User: The target is an anti-sigma factor antagonist from the PVC group: MEVDVADRRNDNSLTVTSRPQGQAMVVTPVGDVDLTASPLLRQELKKVQGARPGRIIVDLGQVGYMDSSGLATLVEAMQQARKTGARIVLCALTSRVRSIIEIARLDSVFVIAGTVDESLTA

The starting nanobody, numbered sequentially along its chain, is: EVQLVESGGGLVQPGGSLRLSCAASGFPFEYAFMSWVRQAPGKGLEWIGRILFAEFTQYNPSLQSLVTISRDNSKNTLYLQMNSLRAEDTATYYCAREDINRGVLDYWGQGTTVTVSS

In silico complex, binder last:
């Protein structure tokens, strides 16, 4: 990841990391996923999907807020996973992110689990 | 500031097709969730469907065989394709932007009128 999150002037920065766990890749954004930050999540998801994992887990436990650009980024990743035969699971949703997804009527579109461990088999 | 302008309405014969356009400005269009809604004369509003990005759409089940929603982000334009039109499809058609945090349509166009004459 070439993106450096040590910007001293910006308290709203998103960081996105990924790690293997079993045959899954776990993608962990930390911070808000809004219009300015969502490209970082998109870039990491594309990178992970390019490695062709059978399962992608997005751990949203440290995401306090998401707008339509963030939701569209997740929907885009889900559509790409369907095309490649991979499974994508969202987990550990904060109450605010869960509410945003439910209000947007996207809760039936995503596979949602409580934890990373549960997401390995969801 | 936020502007939505529908066009492409008019008179069409039963069985015909029509494509409506909605030109958007004043907001970042490419990831905005957008809806089409119609109102037949003397009736209430009827939601047609929504588009979240490029090809991800959700439709009113009663209309899904008749309509296709698409967008062209390079032109900031939303489209509604309607086929096999019937008299009951006569209505004013509106595009609207979604406020996903509130679950409402917060900005609407002025509407474009489609008349299907038998």
């Amino acid at each position: 990841m070439e993106v450096d999150v040590a910007d001293r002037r910006n308290d709203n920065s998103l960081t996105v990391t990924s790690r293997p766990q079993g045959q899954a890749m776990v993608v962990t954004p930390v911070g808000d996923v809004d219009l300015t930050a969502s490209p970082l999540l998109r870039q990491e998801l594309k990178k992970v999907q390019g490695a062709r994992p059978g399962r992608i887990i997005v751990d949203l436990g440290q995401v306090g807020y998401m707008d339509s650009s963030g939701l569209a980024t997740l929907v885009e990743a889900m559509q790409q996973a369907r095309k490649t035969g991979a499974r994508i699971v969202l987990c550990a949703l904060t109450s605010r992110v869960r509410s945003i997804i439910e209000i947007a009527r996207l809760d039936s579109v995503f596979v949602i689990a409580g934890t990373v461990d549960e997401s390995l088999t969801a | 500031e936020v502007q939505l302008v529908e066009s492409g309405g008019g008179l069409v014969q039963p069985g015909g097709s029509l494509r409506l356009s909605c030109a958007a400005s004043g907001f970042p269009f490419e990831y905005a969730f957008m809806s089409w809604v119609r109102q037949a004369p003397g009736k209430g509003l009827e939601w047609i469907g929504r588009i979240l990005f490029a090809e991800f759409t959700q439709y009113n089940p009663s209309l899904q065989s008749l309509v296709t929603i698409s967008r062209d982000n390079s032109k900031n334009t939303l489209y509604l394709q309607m086929n096999s039109l019937r008299a009951e499809d006569t209505a004013t058609y509106y595009c609207a932007r979604e406020d996903i945090n509130r679950g409402v349509l917060d900005y609407w166009g002025q509407g474009t009128t489609v008349t299907v004459s038998s």

All structures and binding changes here are computed predictions rather than measurements.

Round one is F56L. The binder's F56 rests against target V75, M78, Q79 and V109. True or false: this substitution would boost affinity.

Expert: False; predicted affinity goes down. Leucine cannot be placed reliably, but it may cover this largely nonpolar patch less fully.

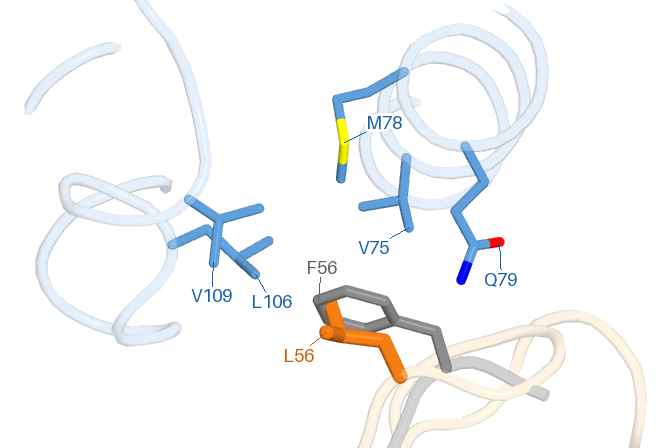
F56L near target V75, M78, Q79 and V109, with the old side chain gray, the new one orange and target residues blue. Throughout, dashed lines are the polar contacts of just the one model drawn; the text counts only contacts that most of the models share.

User: The binder's F33, in CDR1, touches target S68 and L71. If built, would F33Y bind better than the parent?

Expert: Probably not; it is predicted to fall short. Its position is uncertain, though the added hydroxyl may be costly to bury.

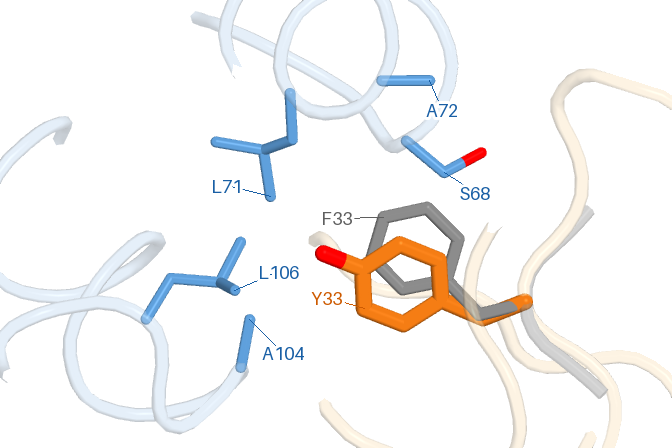
F33Y beside target S68, L71 and A72.

User: In CDR3, N101 hydrogen-bonds to target Y65. How does N101L change affinity?

Expert: Predicted affinity stays about level, so the parent remains. Leucine lies against target Y65 and I100, perhaps offsetting the lost bond with nonpolar contact.

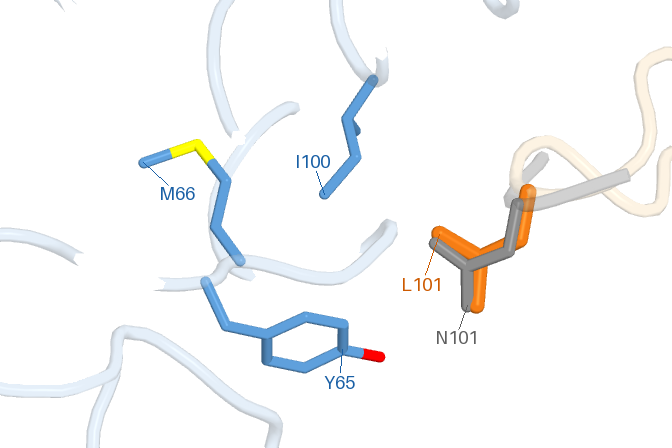
N101L beside target Y65, M66 and I100.

User: CDR2's L52 contacts target L106. True or false: L52M would strengthen binding.

Expert: False; modelled binding weakens. No dependable geometry emerges to explain why.

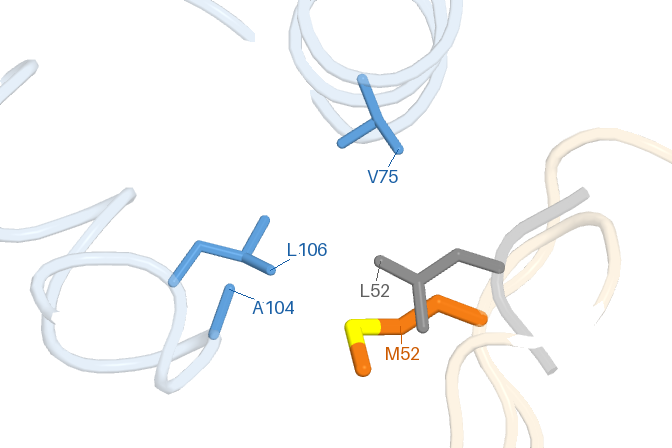
L52M beside target V75, A104 and L106.

User: Would N101V, replacing the asparagine bonded to target Y65, beat the parent?

Expert: Probably not; they are predicted to be even, and asparagine stays. Valine only grazes target Y65 and I103, suggesting that the hydrogen bond adds little in this parent.

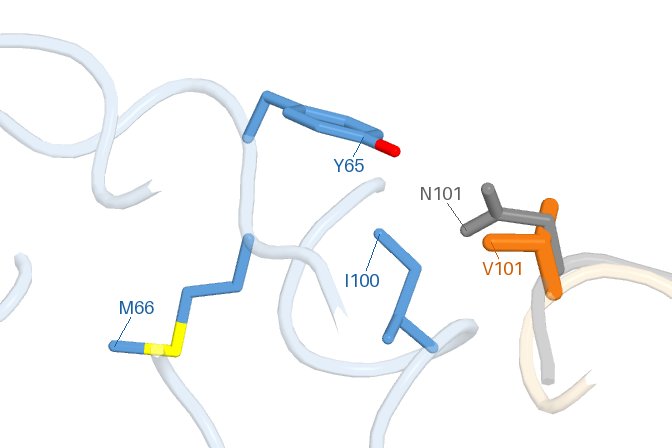
N101V beside target Y65, M66 and I100.

User: CDR1's Y31 contacts target R42 and S69, hydrogen-bonding to R42 and, through its backbone, to target S68. What does Y31L do to affinity?

Expert: It lowers the computed affinity. The new contacts are unclear, but leucine lacks tyrosine's ring and hydroxyl, which probably suit the arginine.

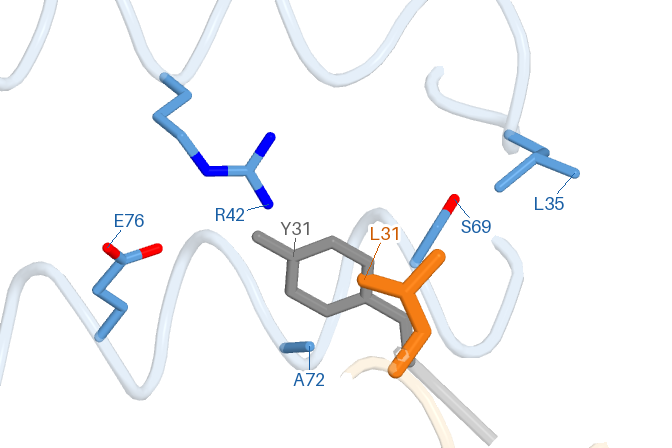
Y31L beside target L35, R42 and S69.

User: F56Y adds a hydroxyl to the ring touching target V75, M78, Q79 and V109. True or false: affinity would rise.

Expert: False; it is expected to drop. Tyrosine has no trustworthy placement, though a polar tip may be unwelcome on this greasy surface.

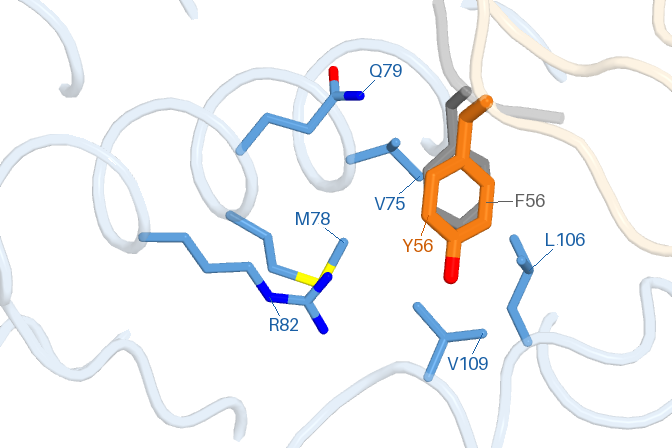
F56Y beside target V75, M78, Q79 and R82.

User: Y31D replaces the tyrosine contacting target R42, S68 and S69. Would that variant outbind the parent?

Expert: Probably not; the prediction puts it behind. Its contacts are unresolved, but a short acid apparently cannot replace tyrosine, even near an arginine.

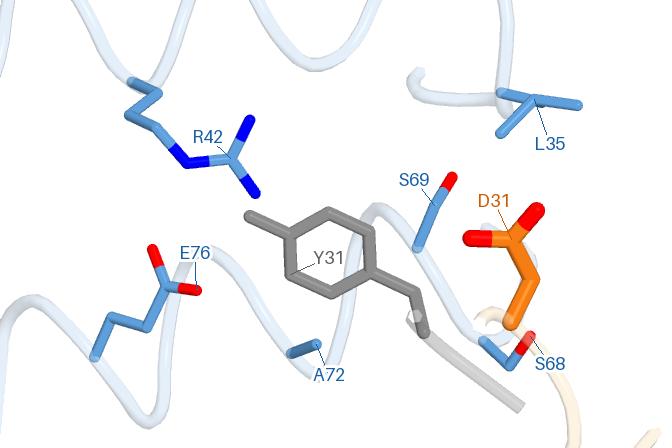
Y31D beside target R42, S68 and S69.

User: The binder's own I100, in CDR3, sits against target D67, S68 and L71. How does I100V affect affinity?

Expert: It raises predicted affinity, and this variant becomes the parent. Valine keeps target S68 and L71 but leaves D67. A shorter nonpolar branch may fit more comfortably beside that charged residue.

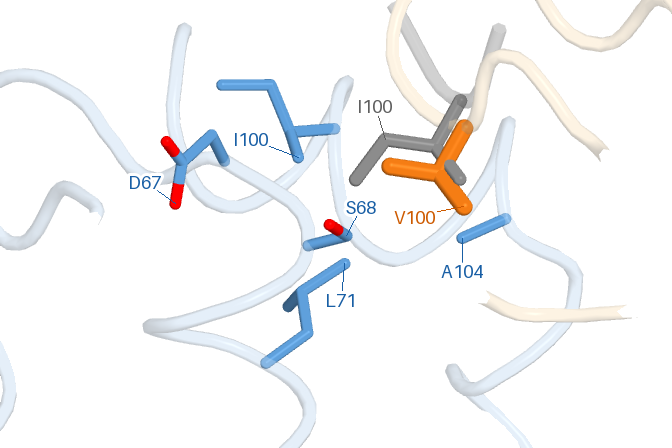
Binder I100V beside target D67, S68 and L71.

User: In this parent, N101 touches target Y65 and hydrogen-bonds to both it and the target's M66 backbone. True or false: N101Q would boost affinity.

Expert: True, computed affinity goes up, and Q101 is carried forward. Glutamine loses the bond to target Y65 but still touches it, keeps the M66 bond and reaches target I100. Its extra length probably helps.

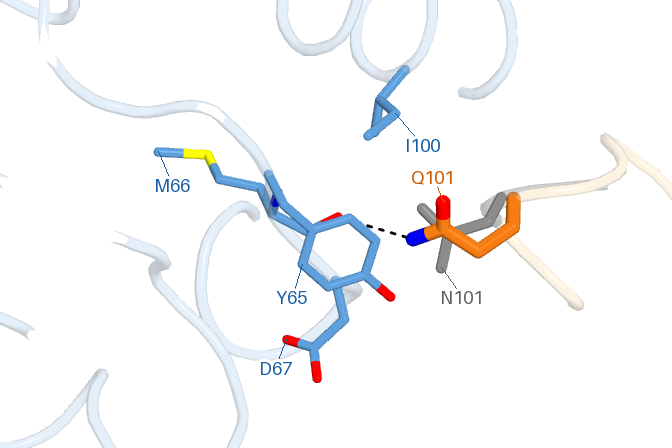
N101Q beside target Y65, M66 and I100.

User: The binder's F56 now rests on target V75 and V109. Would F56M beat the parent?

Expert: Probably not; modelled binding is weaker. Methionine retains only target V75. Elsewhere, binder Y31 loses its packing against target R42, as does binder Q101 against target I100. The ring may help seat the whole nanobody.

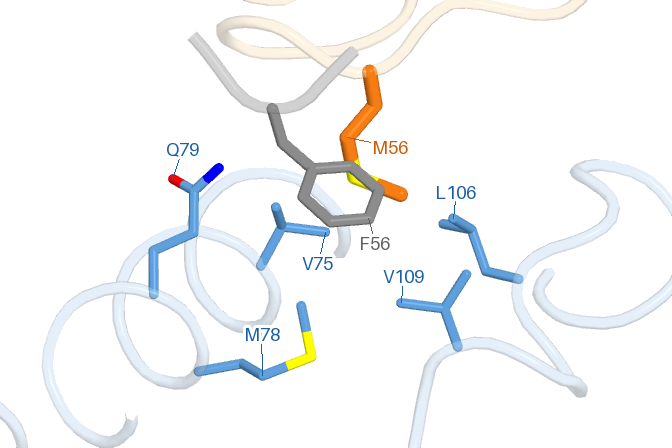
F56M beside target V75, M78 and V109.

User: The binder's V100 touches target S68 and L71. How does V100S change affinity?

Expert: It is predicted to lower it. Serine merely brushes target S68, L71, I100, I103 and A104. Binder R50 gains a hydrogen bond to the target's R105 backbone, apparently too little to repay the lost nonpolar packing.

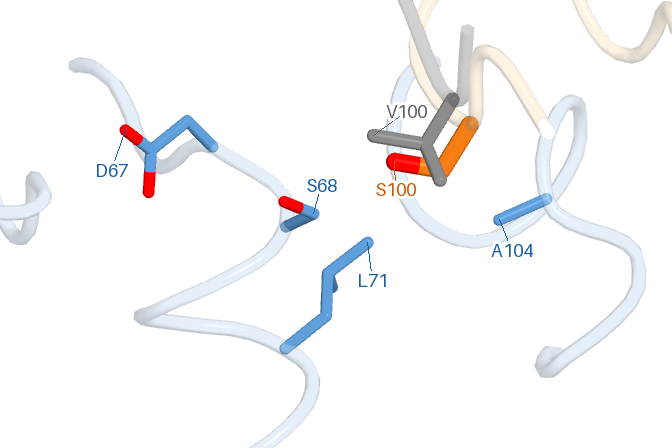
V100S beside target S68, L71 and A104.

User: F56N puts an amide where the ring meets target V75 and V109. True or false: binding would tighten.

Expert: False; predicted affinity falls sharply. The arrangement is uncertain, but asparagine is both smaller and polar, probably a double penalty on this patch.

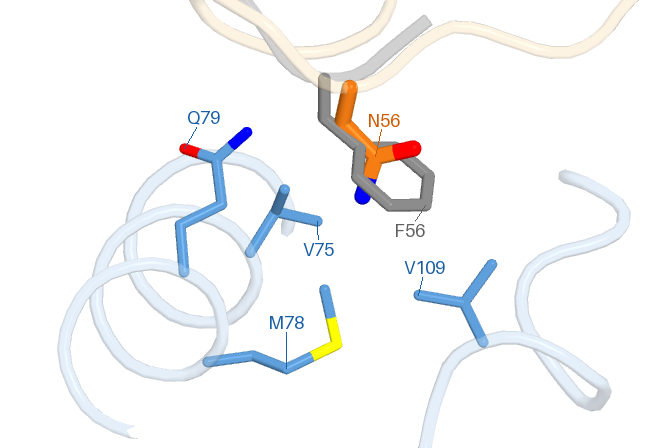
F56N beside target V75, M78 and V109.

User: The binder's Y31 now contacts target L35, R42 and S69, still bonding to R42 and S68. Would Y31E outdo the parent?

Expert: Probably not; it is expected to bind less well. Glutamate keeps target L35 and the backbone bond to S68 but loses R42 and S69, while binder P28 slips off L35. No salt bridge appears, suggesting that tyrosine's shape matters more than an opposite charge.

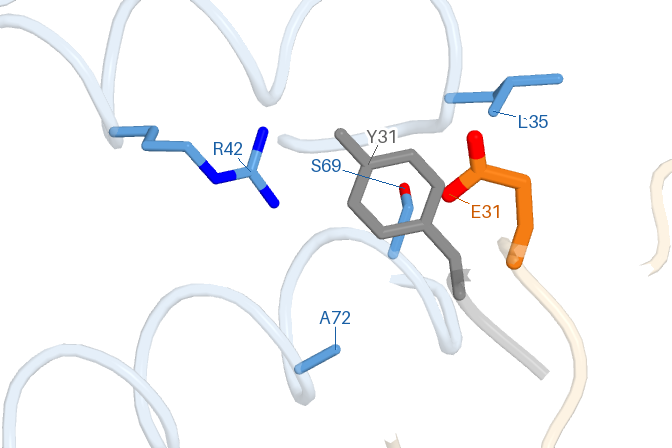
Y31E beside target L35, R42 and S69.

User: The binder's F33 currently lies against target L71 and L106. What does F33M do to affinity?

Expert: Computed affinity declines. Methionine meets target A104 instead, binder R50 also gains packing there, and binder Q58 bonds to the target's R105 backbone. These gains seemingly cannot replace a plain aromatic ring against the leucines.

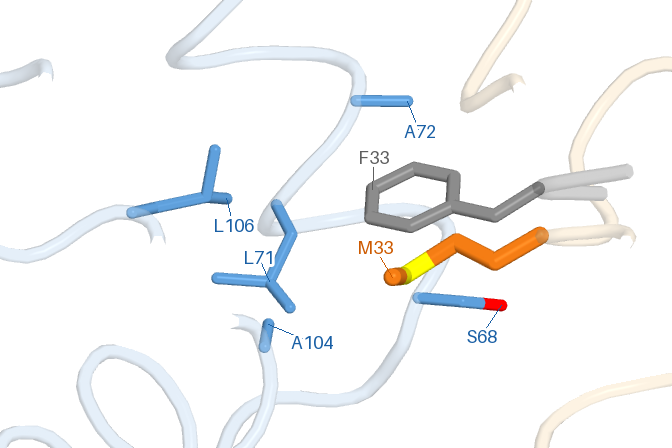
F33M beside target L71, A104 and L106.

User: The binder's Q101 touches target Y65 and I100 and bonds to the M66 backbone. True or false: Q101H would improve affinity.

Expert: True, modelled affinity rises, and H101 joins the parent. Histidine preserves those contacts and adds target D67. Its rigid ring plausibly offers broader packing while still hydrogen-bonding.

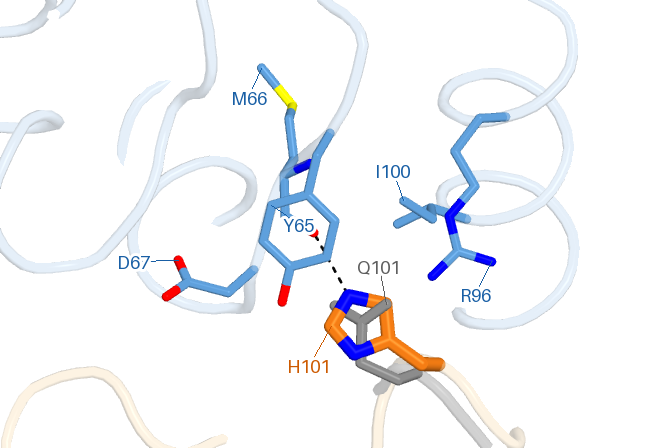
Q101H beside target Y65, M66, D67 and I100.

User: CDR3's G103 only skims target I103 and R105. If built, would G103R beat the parent?

Expert: Probably not; it is predicted to fall far short. No reliable structure shows why. Arginine might crowd the interface, repel target R105 or disturb a loop shape that needs glycine.

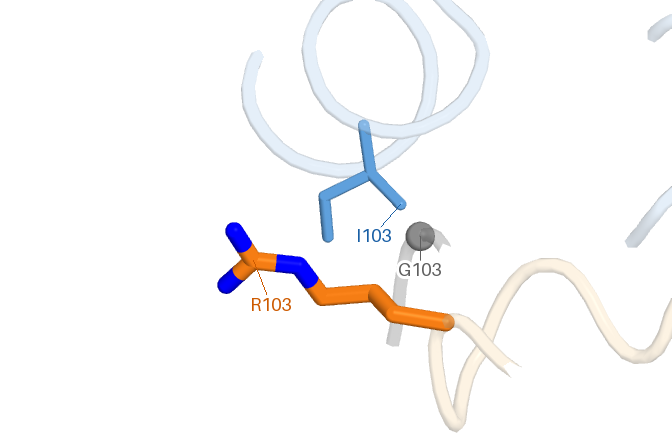
Binder G103R beside target I103.

User: CDR2's F53 leans on target V75 and E76. How does F53G change affinity?

Expert: It greatly raises predicted affinity, making this the new parent. Glycine hardly reaches target A72 and E76, but binder E55 gains a salt bridge with target K83. Removing the ring, or freeing the backbone, may let the loop settle better against the helix.

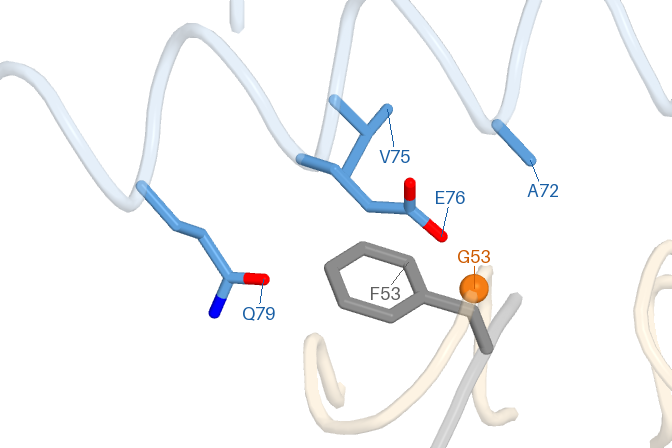
F53G beside target A72, V75 and E76.

User: The binder's L52 still contacts target L106. True or false: L52F would boost affinity.

Expert: False; computed affinity goes down, so leucine stays. Phenylalanine keeps target L106 and adds V75, so the contacts alone do not explain the loss.

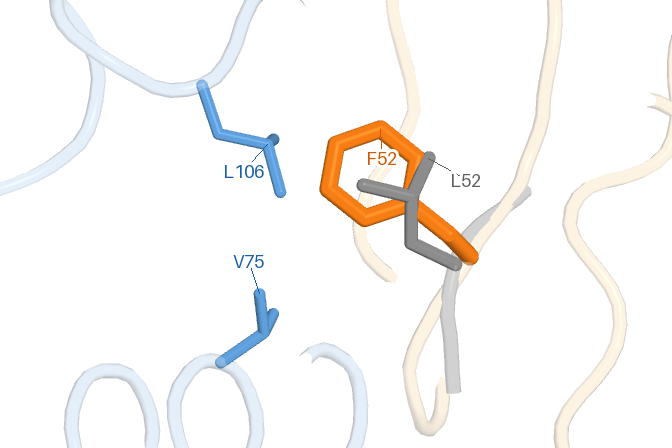
L52F beside target V75 and L106.

User: Which design ranks highest, and what does this target want from a binder?

Expert: The best design carries F53G, I100V and N101H and is predicted to bind far better than the start, with a confidently modelled interface. Its sequence is: EVQLVESGGGLVQPGGSLRLSCAASGFPFEYAFMSWVRQAPGKGLEWIGRILGAEFTQYNPSLQSLVTISRDNSKNTLYLQMNSLRAEDTATYYCAREDVHRGVLDYWGQGTTVTVSS

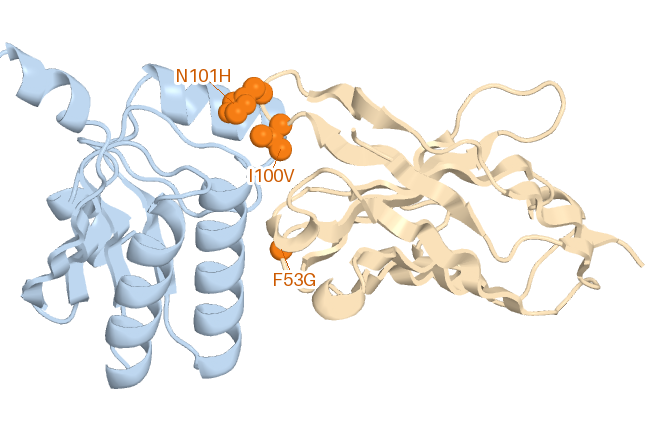
The whole final complex, with the target pale blue, the binder pale orange and side chains differing from the start as orange spheres.

The predictions favor aromatic anchors on the binder: F56 against target V75, M78, Q79 and V109; F33 against target S68, L71, A72 and L106; and Y31 against target L35, R42 and S69, with a hydrogen bond to R42. Leucine is preferred at binder position 52, beside target L106.

In CDR3, they favor a compact nonpolar valine at 100 and a histidine at 101 that both packs and hydrogen-bonds, reaching target Y65 and the M66 backbone. In CDR2, they favor glycine at 53. Binder E55 and E98 form salt bridges with target K83 and R105, respectively, and binder R50 bonds to the target's A104 and R105 backbone, though no substitution tests these residues directly.

The predictions argue against replacing the binder's aromatic anchors with aliphatic or polar side chains, especially asparagine at 56. They also disfavor tyrosine at 33 or 56, methionine or phenylalanine at 52, serine at 100 and, strongly, arginine at 103.